# Reshaping a nanobody against an ester cyclase

The starting design was a 115-residue nanobody, seated against a largely hydrophobic patch of loops and helices on an ester cyclase from Methanolacinia. All structures and changes in binding described here were computed, not measured.

Target sequence: MSDADANREKIKILFERVLNGGNDDYLDELIAADYIEHNPVPGQEPGAEGVKIKLKDLRAAFPDIRFFPAETVAEGDLVAVRYHWEATHNGPFMGLAPTGKKVSVNGMDFYRFKNGKLAEHWDCADMLGLMVQLKVFRV

Starting nanobody: EVQLVESGGGLVQAGESLRLSCAASGSITGFMMMGWYRQPPGKQREGVAAIFNGGTTIYAESVKGRFAISKANAKNTVYLQMNSLRPEDTAVYYCKVFGWIDGYWGQGTQVTVSS

Predicted starting complex, target first:
Amino acid sequence: MSDADANREKIKILFERVLNGGNDDYLDELIAADYIEHNPVPGQEPGAEGVKIKLKDLRAAFPDIRFFPAETVAEGDLVAVRYHWEATHNGPFMGLAPTGKKVSVNGMDFYRFKNGKLAEHWDCADMLGLMVQLKVFRV
Amino acid sequence: EVQLVESGGGLVQAGESLRLSCAASGSITGFMMMGWYRQPPGKQREGVAAIFNGGTTIYAESVKGRFAISKANAKNTVYLQMNSLRPEDTAVYYCKVFGWIDGYWGQGTQVTVSS
């Protein structure tokens, strides 16, 4: 198994066990000590702890959230994933009270590995599309 | 946490311009989005304009082409340039910032446009 193939498999497990499965302790095994989040949410703490808090907050806002990876490309030390997630807005999110609206959000993430660990991450989710679905301009 | 103070409101004639400012007590670079809302007399508060951290802007159809939202990260300030004002633009204007979970409103500034 190439390093790229092993890295791809680790990202598949991330989606299955952590994002969809809620087993966030796996992040302690996956994430490098010097991990860099390039697209942190406001106030995100460094490392695996910051990722865990981000996910707990997301699940509190969207308790039925489900991630659907579509394409995964791995080459060298990089893995790229095109995905979407679906959920119902049933908790606090971006200062909005629960709206009850169902949402579908597209995203594309890059993951860089170093010595078999996730060292860097870039997150690009369609936040504009989400805001439109939540009707941010309707008060 | 973060406090927002709007300024620049006032009484103007139709066709004139105003520039609203929203000064934040802390850094605005960590928010997902910043925006302006307004509440016309006797009506519900409505969205006017928003700017994402990356610079993408969105506008309500009623103000598109007349209003421009911008921000100055170094000054922790969000602006709304309002041109070609109409009596229908009369409202209390509110600044809002959107964090991951939380959001913060300003206290509002009155804009009155006389015919």

Numbering runs sequentially along each chain, without an antibody scheme. The binder's CDR3 set Trp100 among target Val41, Lys54, Asp57, Leu58 and Phe93, while its backbone hydrogen-bonded to target Met94 and Gly95. CDR1 reached target Pro42, Met94, Met127 and Met131. CDR2 covered target Leu128 and Met131 and, with framework Tyr37, met target Phe137.

## 1. F52L+I101V

Per the model, F52L+I101V probably enhanced recognition of the target. Binder Leu52 still lay against target Leu128 and Met131. The shorter Val101 kept its backbone hydrogen bonds but let go of target Pro92, and binder Tyr37 lost its hydrogen bond to target Val136. These losses did not explain the gain. The mutant became the parent sequence, the base for further substitutions.

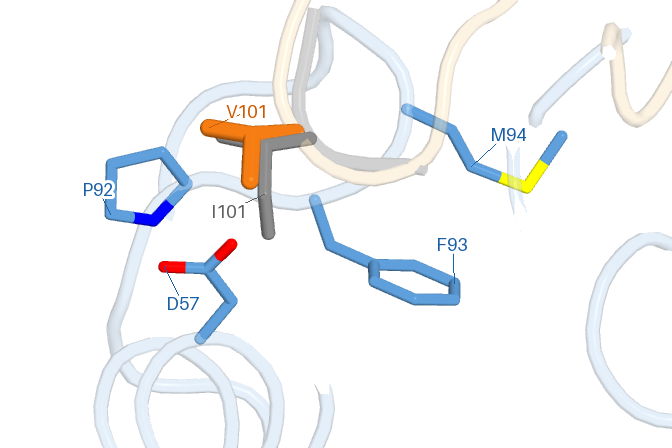
I101V beside target Asp57, Pro92, Phe93 and Met94, with the old side chain gray, the new one orange and target residues blue. The close-ups each come from a single predicted structure, whose polar contacts are dashed; some don't hold up in repeat predictions, and the text doesn't count them.

## 2. F31I+Y59P

Relative to the parent sequence, F31I+Y59P was predicted to disfavor complex formation, and it was dropped. Both positions only grazed the target before and after, but binder Met32 and Met33 lost target Met127 and Met131, respectively. Proline restricts the backbone and may have shifted the binder's seating.

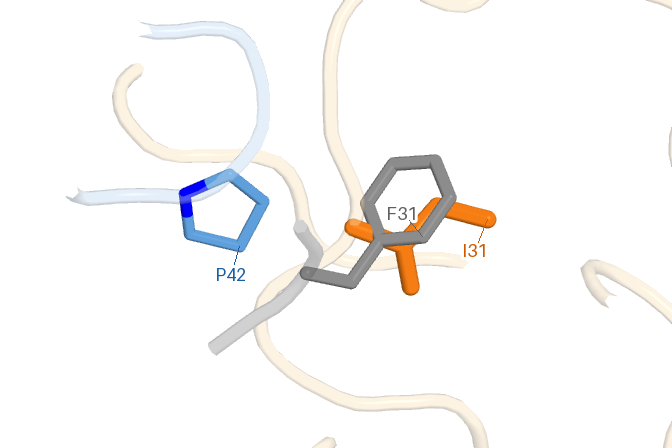
F31I beside target Pro42.

## 3. L52F+G99L

With L52F+G99L, predicted affinity rose, making this the new parent sequence. The restored Phe52 kept target Leu128 and Met131, while Leu99 rested on target Pro42, which glycine had only brushed. Binder Thr29 gained a hydrogen bond to target Gly43, and binder Thr56 reached target Leu128. Covering proline's nonpolar ring plausibly helped, though neither substitution was tested alone.

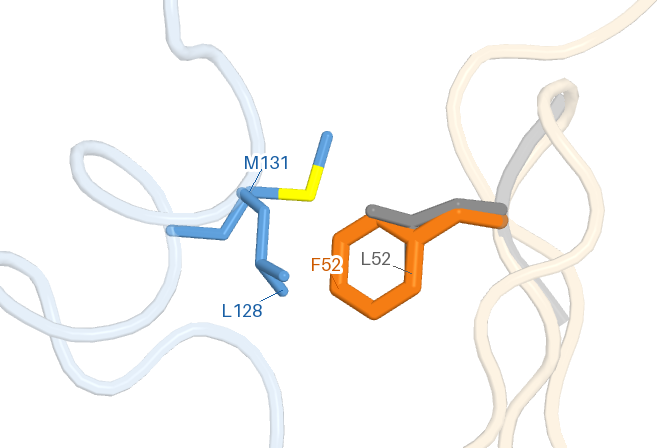
L52F beside target Leu128 and Met131.

## 4. F52K+F98I+G103N

The F52K+F98I+G103N substitutions sharply reduced predicted affinity and were discarded. The mutant could not be placed reliably, so its contacts were unknown. Binder Phe52 had covered target Leu128 and Met131, and binder Phe98 target Met94 and Val136. A charged lysine likely suited such greasy surroundings poorly, but the other substitutions may have contributed.

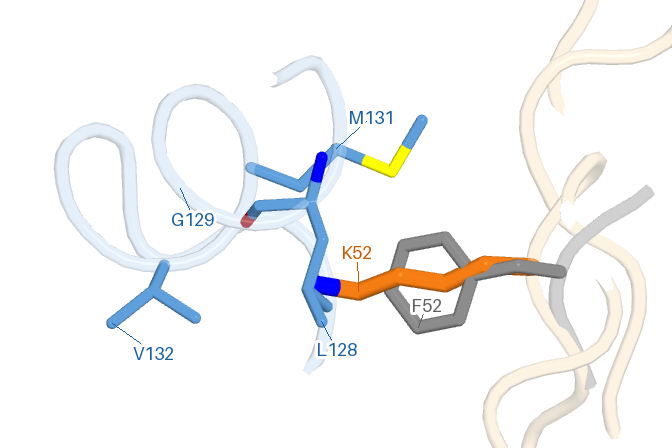
F52K, laid onto the earlier design's pose, near target Leu128, Met131 and Val132.

## 5. I58T+L99Q

In the model, I58T+L99Q probably impaired recognition severely, so the parent sequence stayed. Binder Thr58 still met target Phe137, and binder Gln99 target Pro42, but both put polar groups against nonpolar rings, a likely mismatch. Binder Met33 also came away from target Val136 and Phe137.

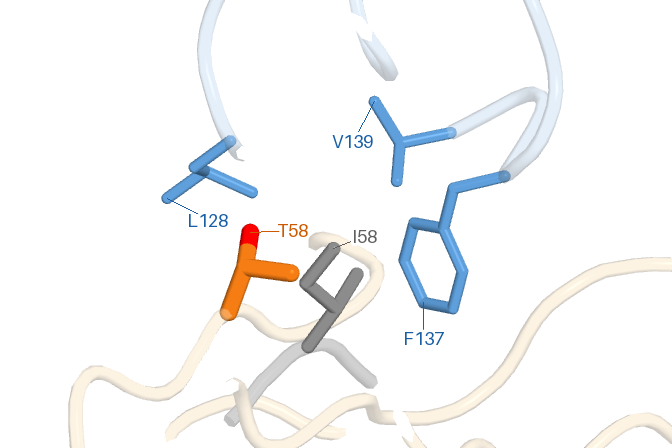
I58T near target Leu128, Phe137 and Val139.

## 6. M33F+V101L

Compared with the parent sequence, M33F+V101L seemed to strongly disfavor the modelled complex and was rejected. Binder Phe33 traded target Phe137 for Met94, and binder Ala50 also lost that ring. Leu101 retained valine's contacts. Added bulk at either substituted position may have disturbed the fit.

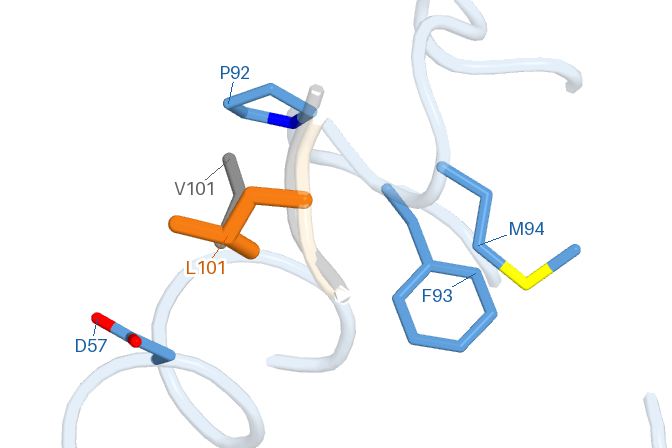
V101L beside target Asp57, Pro92, Phe93 and Met94.

## 7. L99E+D102L+G103F

When the binder took on L99E+D102L+G103F, its computed affinity fell, and the parent sequence was kept. Binder Phe103 settled against target Met94 and Gly95, while binder Leu102 found no lasting partner. Glu99 stayed on target Pro42, which offers nothing to balance a charge. That cost may have outweighed the added packing.

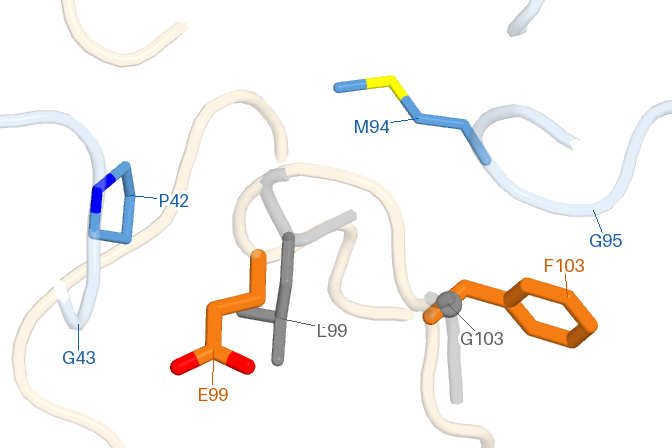
L99E and G103F with target Pro42, Gly43, Met94 and Gly95.

## 8. G30N+F31T+F52Y

The G30N+F31T+F52Y substitutions were about neutral for predicted affinity and were not retained. Binder Asn30 leaned on target Pro42 and hydrogen-bonded to the target's Pro40 backbone, without evident net benefit, while binder Thr31 remained peripheral. Tyr52 preserved the contacts with target Leu128 and Met131, suggesting room for a hydroxyl on that ring.

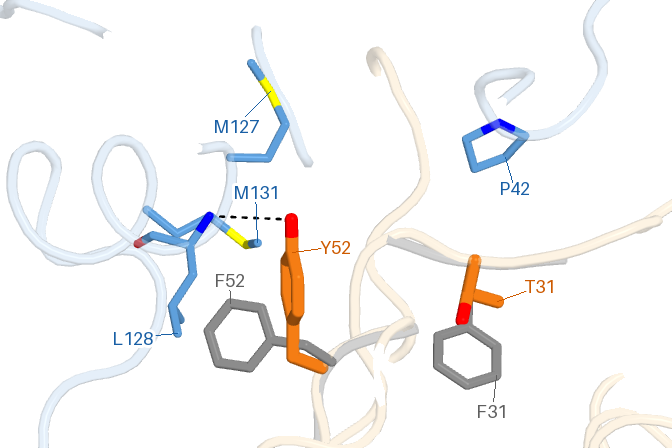
F52Y and F31T with target Pro42, Met127, Leu128 and Met131.

## 9. T56I+V101L

Per the model, T56I+V101L probably weakened recognition greatly, and it was set aside. Ile56 kept target Leu128, and Leu101 kept valine's partners. Next door, however, binder Trp100 lost target Asp57 and its hydrogen bond to the target's Lys54 backbone. The longer leucine may have nudged the tryptophan.

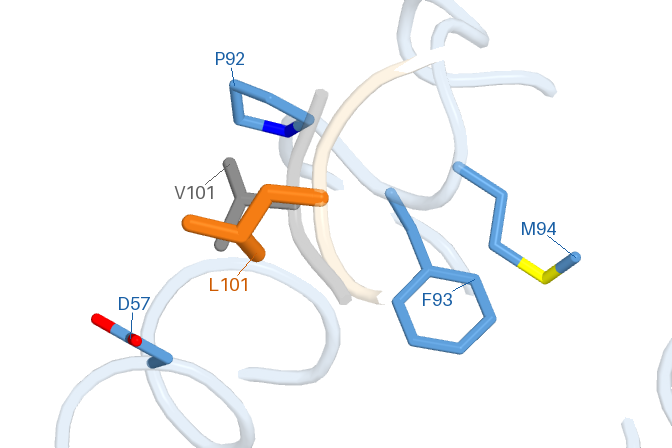
V101L near target Asp57, Pro92, Phe93 and Met94.

## 10. F31Y+V101W

Against the parent sequence, F31Y+V101W was predicted to disfavor complex formation heavily and went no further. Binder Tyr31 made no consistent contact. Trp101 reached target Leu58 and Phe93 but gave up the backbone hydrogen bond to target Met94. The large ring apparently found extra surface at the expense of backbone pairing.

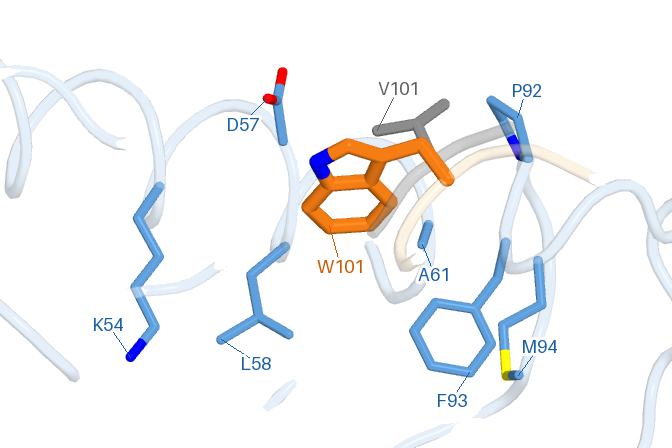
V101W among target Lys54, Asp57, Leu58, Phe93 and Met94.

## 11. N53D+G54D

With N53D+G54D, expected affinity held roughly steady, and the parent sequence stood. Neither CDR2 position engaged the target consistently before or after, which probably explained why the added negative charges were tolerated. Contacts elsewhere shuffled with little net effect.

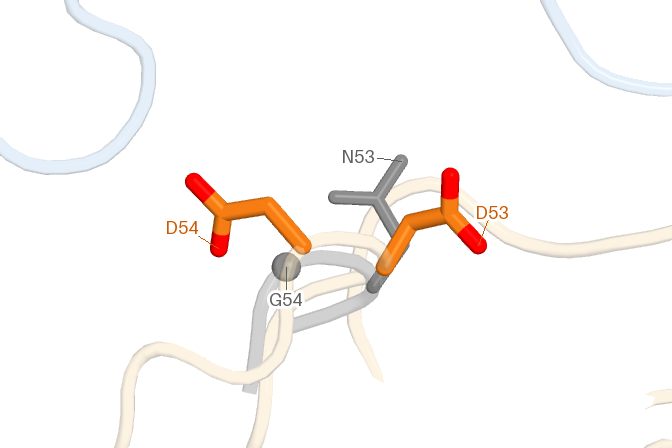
N53D and G54D, with no target residue close enough to draw.

## 12. G30Y+T56M+I58L

The G30Y+T56M+I58L substitutions reduced predicted affinity and were dropped. Binder Tyr30 lay across target Pro42 and Gly43, but binder Thr29 lost its hydrogen bond to that glycine. Met56 stayed on target Leu128, while binder Leu58 only skimmed target Phe137. Looser coverage of that ring may have contributed.

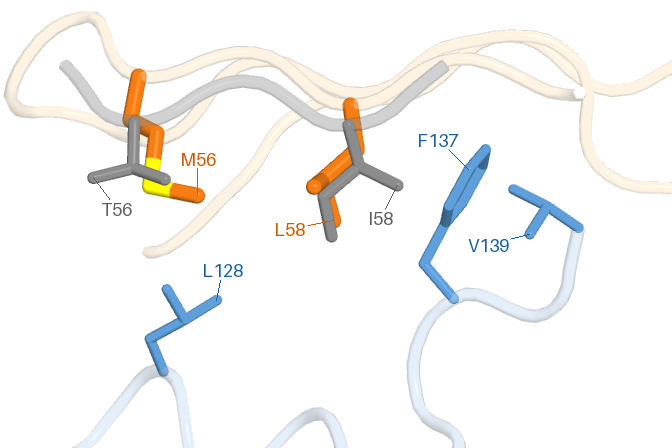
I58L and T56M near target Leu128, Phe137 and Val139.

## 13. T56S+F98L

According to the model, T56S+F98L probably enhanced recognition, and it became the parent sequence. Ser56 largely withdrew from target Leu128, while Leu98 kept target Met94 and Val136. Binder Trp100 gained packing against target Met94, and binder Val101 against target Pro92. The smaller side chains may have let CDR3 settle closer.

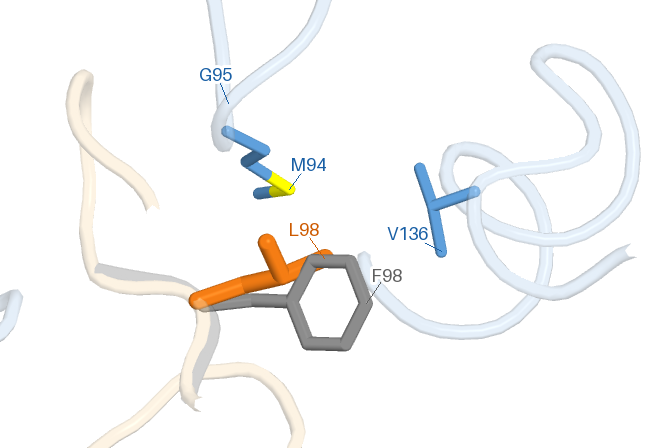
F98L beside target Met94, Gly95 and Val136.

## 14. V101A+D102S

Relative to the parent sequence, V101A+D102S seemed to strongly disfavor the computed complex and was rejected. Ala101 lost target Pro92 and the backbone hydrogen bond to target Gly95, while binder Trp100 lost its own to target Met94. Binder Ser102 remained marginal. Alanine was perhaps too small to brace the loop.

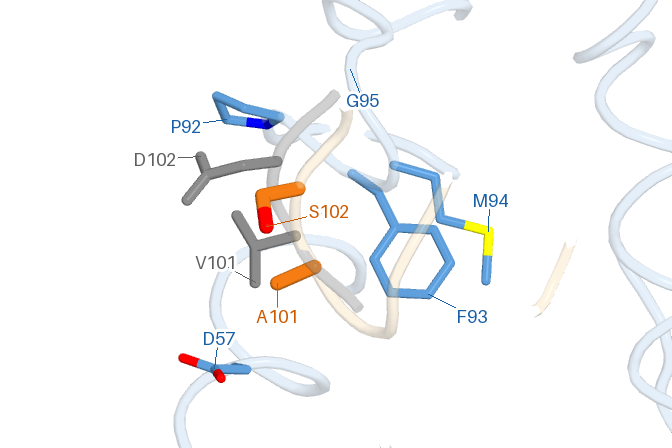
V101A and D102S with target Asp57, Pro92, Met94 and Gly95.

## 15. W100Y+G103Q

After W100Y+G103Q, predicted affinity fell steeply, so the parent sequence remained. No dependable arrangement of the complex emerged. Binder Gly103 had scarcely reached the target, whereas Trp100 had bridged the target's Lys54 helix and Met94 loop. Tyrosine's smaller ring was therefore the likelier cause, although the substitutions were not separated.

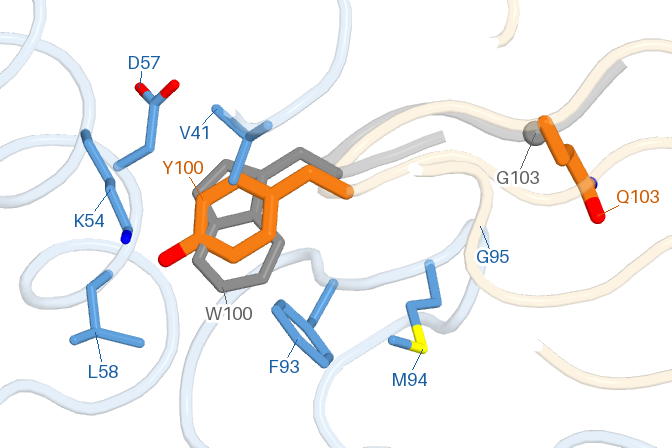
W100Y and G103Q with target Val41, Lys54, Asp57, Leu58, Phe93, Met94 and Gly95.

## 16. F31Y+I58L+L98F

The F31Y+I58L+L98F substitutions enhanced predicted affinity and were carried forward. Binder Leu58 spanned target Leu128, Val132 and Phe137, where isoleucine had met only the last. Binder Tyr31 stayed peripheral, and the restored Phe98 kept target Met94 and Val136. I58L had sat differently in mutant 12, so its fit may have depended on neighbors, such as serine rather than methionine at binder position 56.

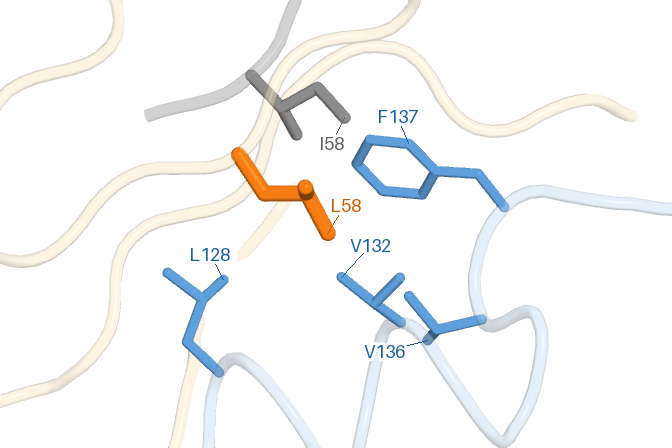
I58L among target Leu128, Val132, Val136 and Phe137.

## 17. G30I+V101L

Per the model, G30I+V101L probably impaired recognition severely, and it was discarded. Both positions kept their contacts, but binder Thr29 and Lys96 lost hydrogen bonds to target Gly43 and Gly95, respectively. V101L had now fared badly alongside three different partners, which implicated leucine's shape without isolating it.

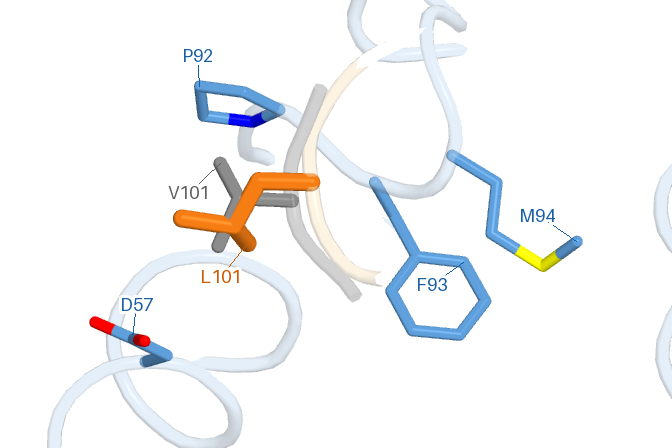
V101L alongside target Asp57, Pro92, Phe93 and Met94.

## 18. Y31F+V101I

Compared with the parent sequence, Y31F+V101I was predicted to disfavor complex formation and was not kept. Binder Phe31 still brushed target Pro42, and Ile101 matched valine's partners, so the contacts offered no explanation. The result did agree with mutant 1 in hinting at a preference for valine.

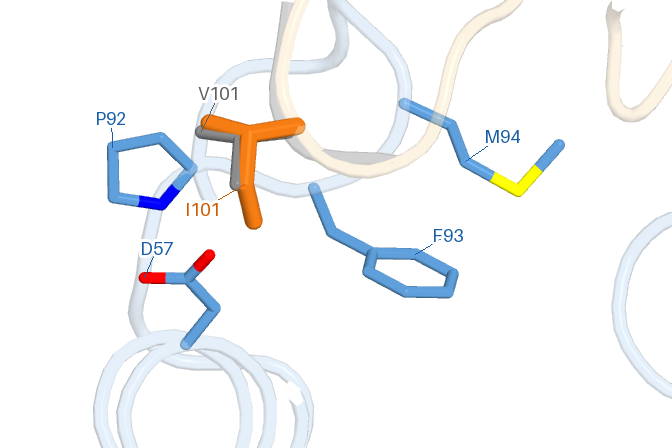
V101I beside target Asp57, Pro92, Phe93 and Met94.

## What this target wants from a binder

The best design was mutant 16, which carried F31Y+T56S+I58L+G99L+I101V relative to the start. It was predicted to bind far better than the starting nanobody, with a confidently modelled interface.

Final nanobody: EVQLVESGGGLVQAGESLRLSCAASGSITGYMMMGWYRQPPGKQREGVAAIFNGGSTLYAESVKGRFAISKANAKNTVYLQMNSLRPEDTAVYYCKVFLWVDGYWGQGTQVTVSS

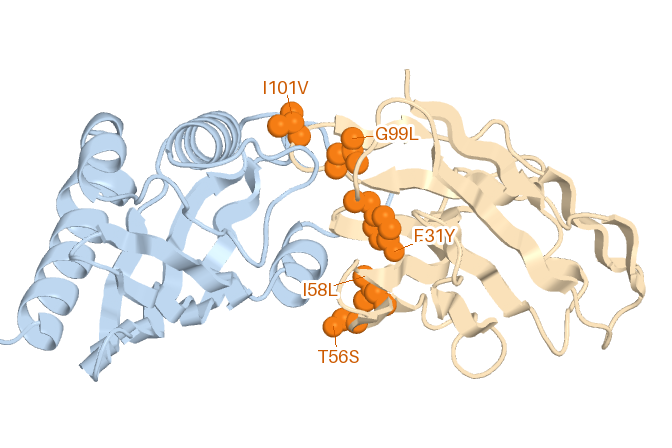
The whole final complex, with the target pale blue, the binder pale orange and side chains that differ from the start as orange spheres.

The predictions favored a CDR3 that paired its backbone with target Met94 and Gly95, anchored by tryptophan at binder position 100 and compact valine at 101. Around that core they favored hydrophobic binder side chains: leucine at 99 over target Pro42, phenylalanine or leucine at 98 against target Met94 and Val136, and an aromatic ring or leucine at 52 on target Leu128 and Met131. Leucine at binder position 58 suited target Phe137 in the final setting, and binder Met32 and Met33 covered the target's methionines.

Binder positions 31, 53 and 54 looked more permissive. Because substitutions always came in groups, the warnings are inferences, but the predictions argued against polar or charged replacements for the hydrophobic side chains at binder positions 52, 58 and 99. They also disfavored proline at 59, phenylalanine at 33, a smaller ring at 100, and the larger and smaller alternatives to valine tried at 101.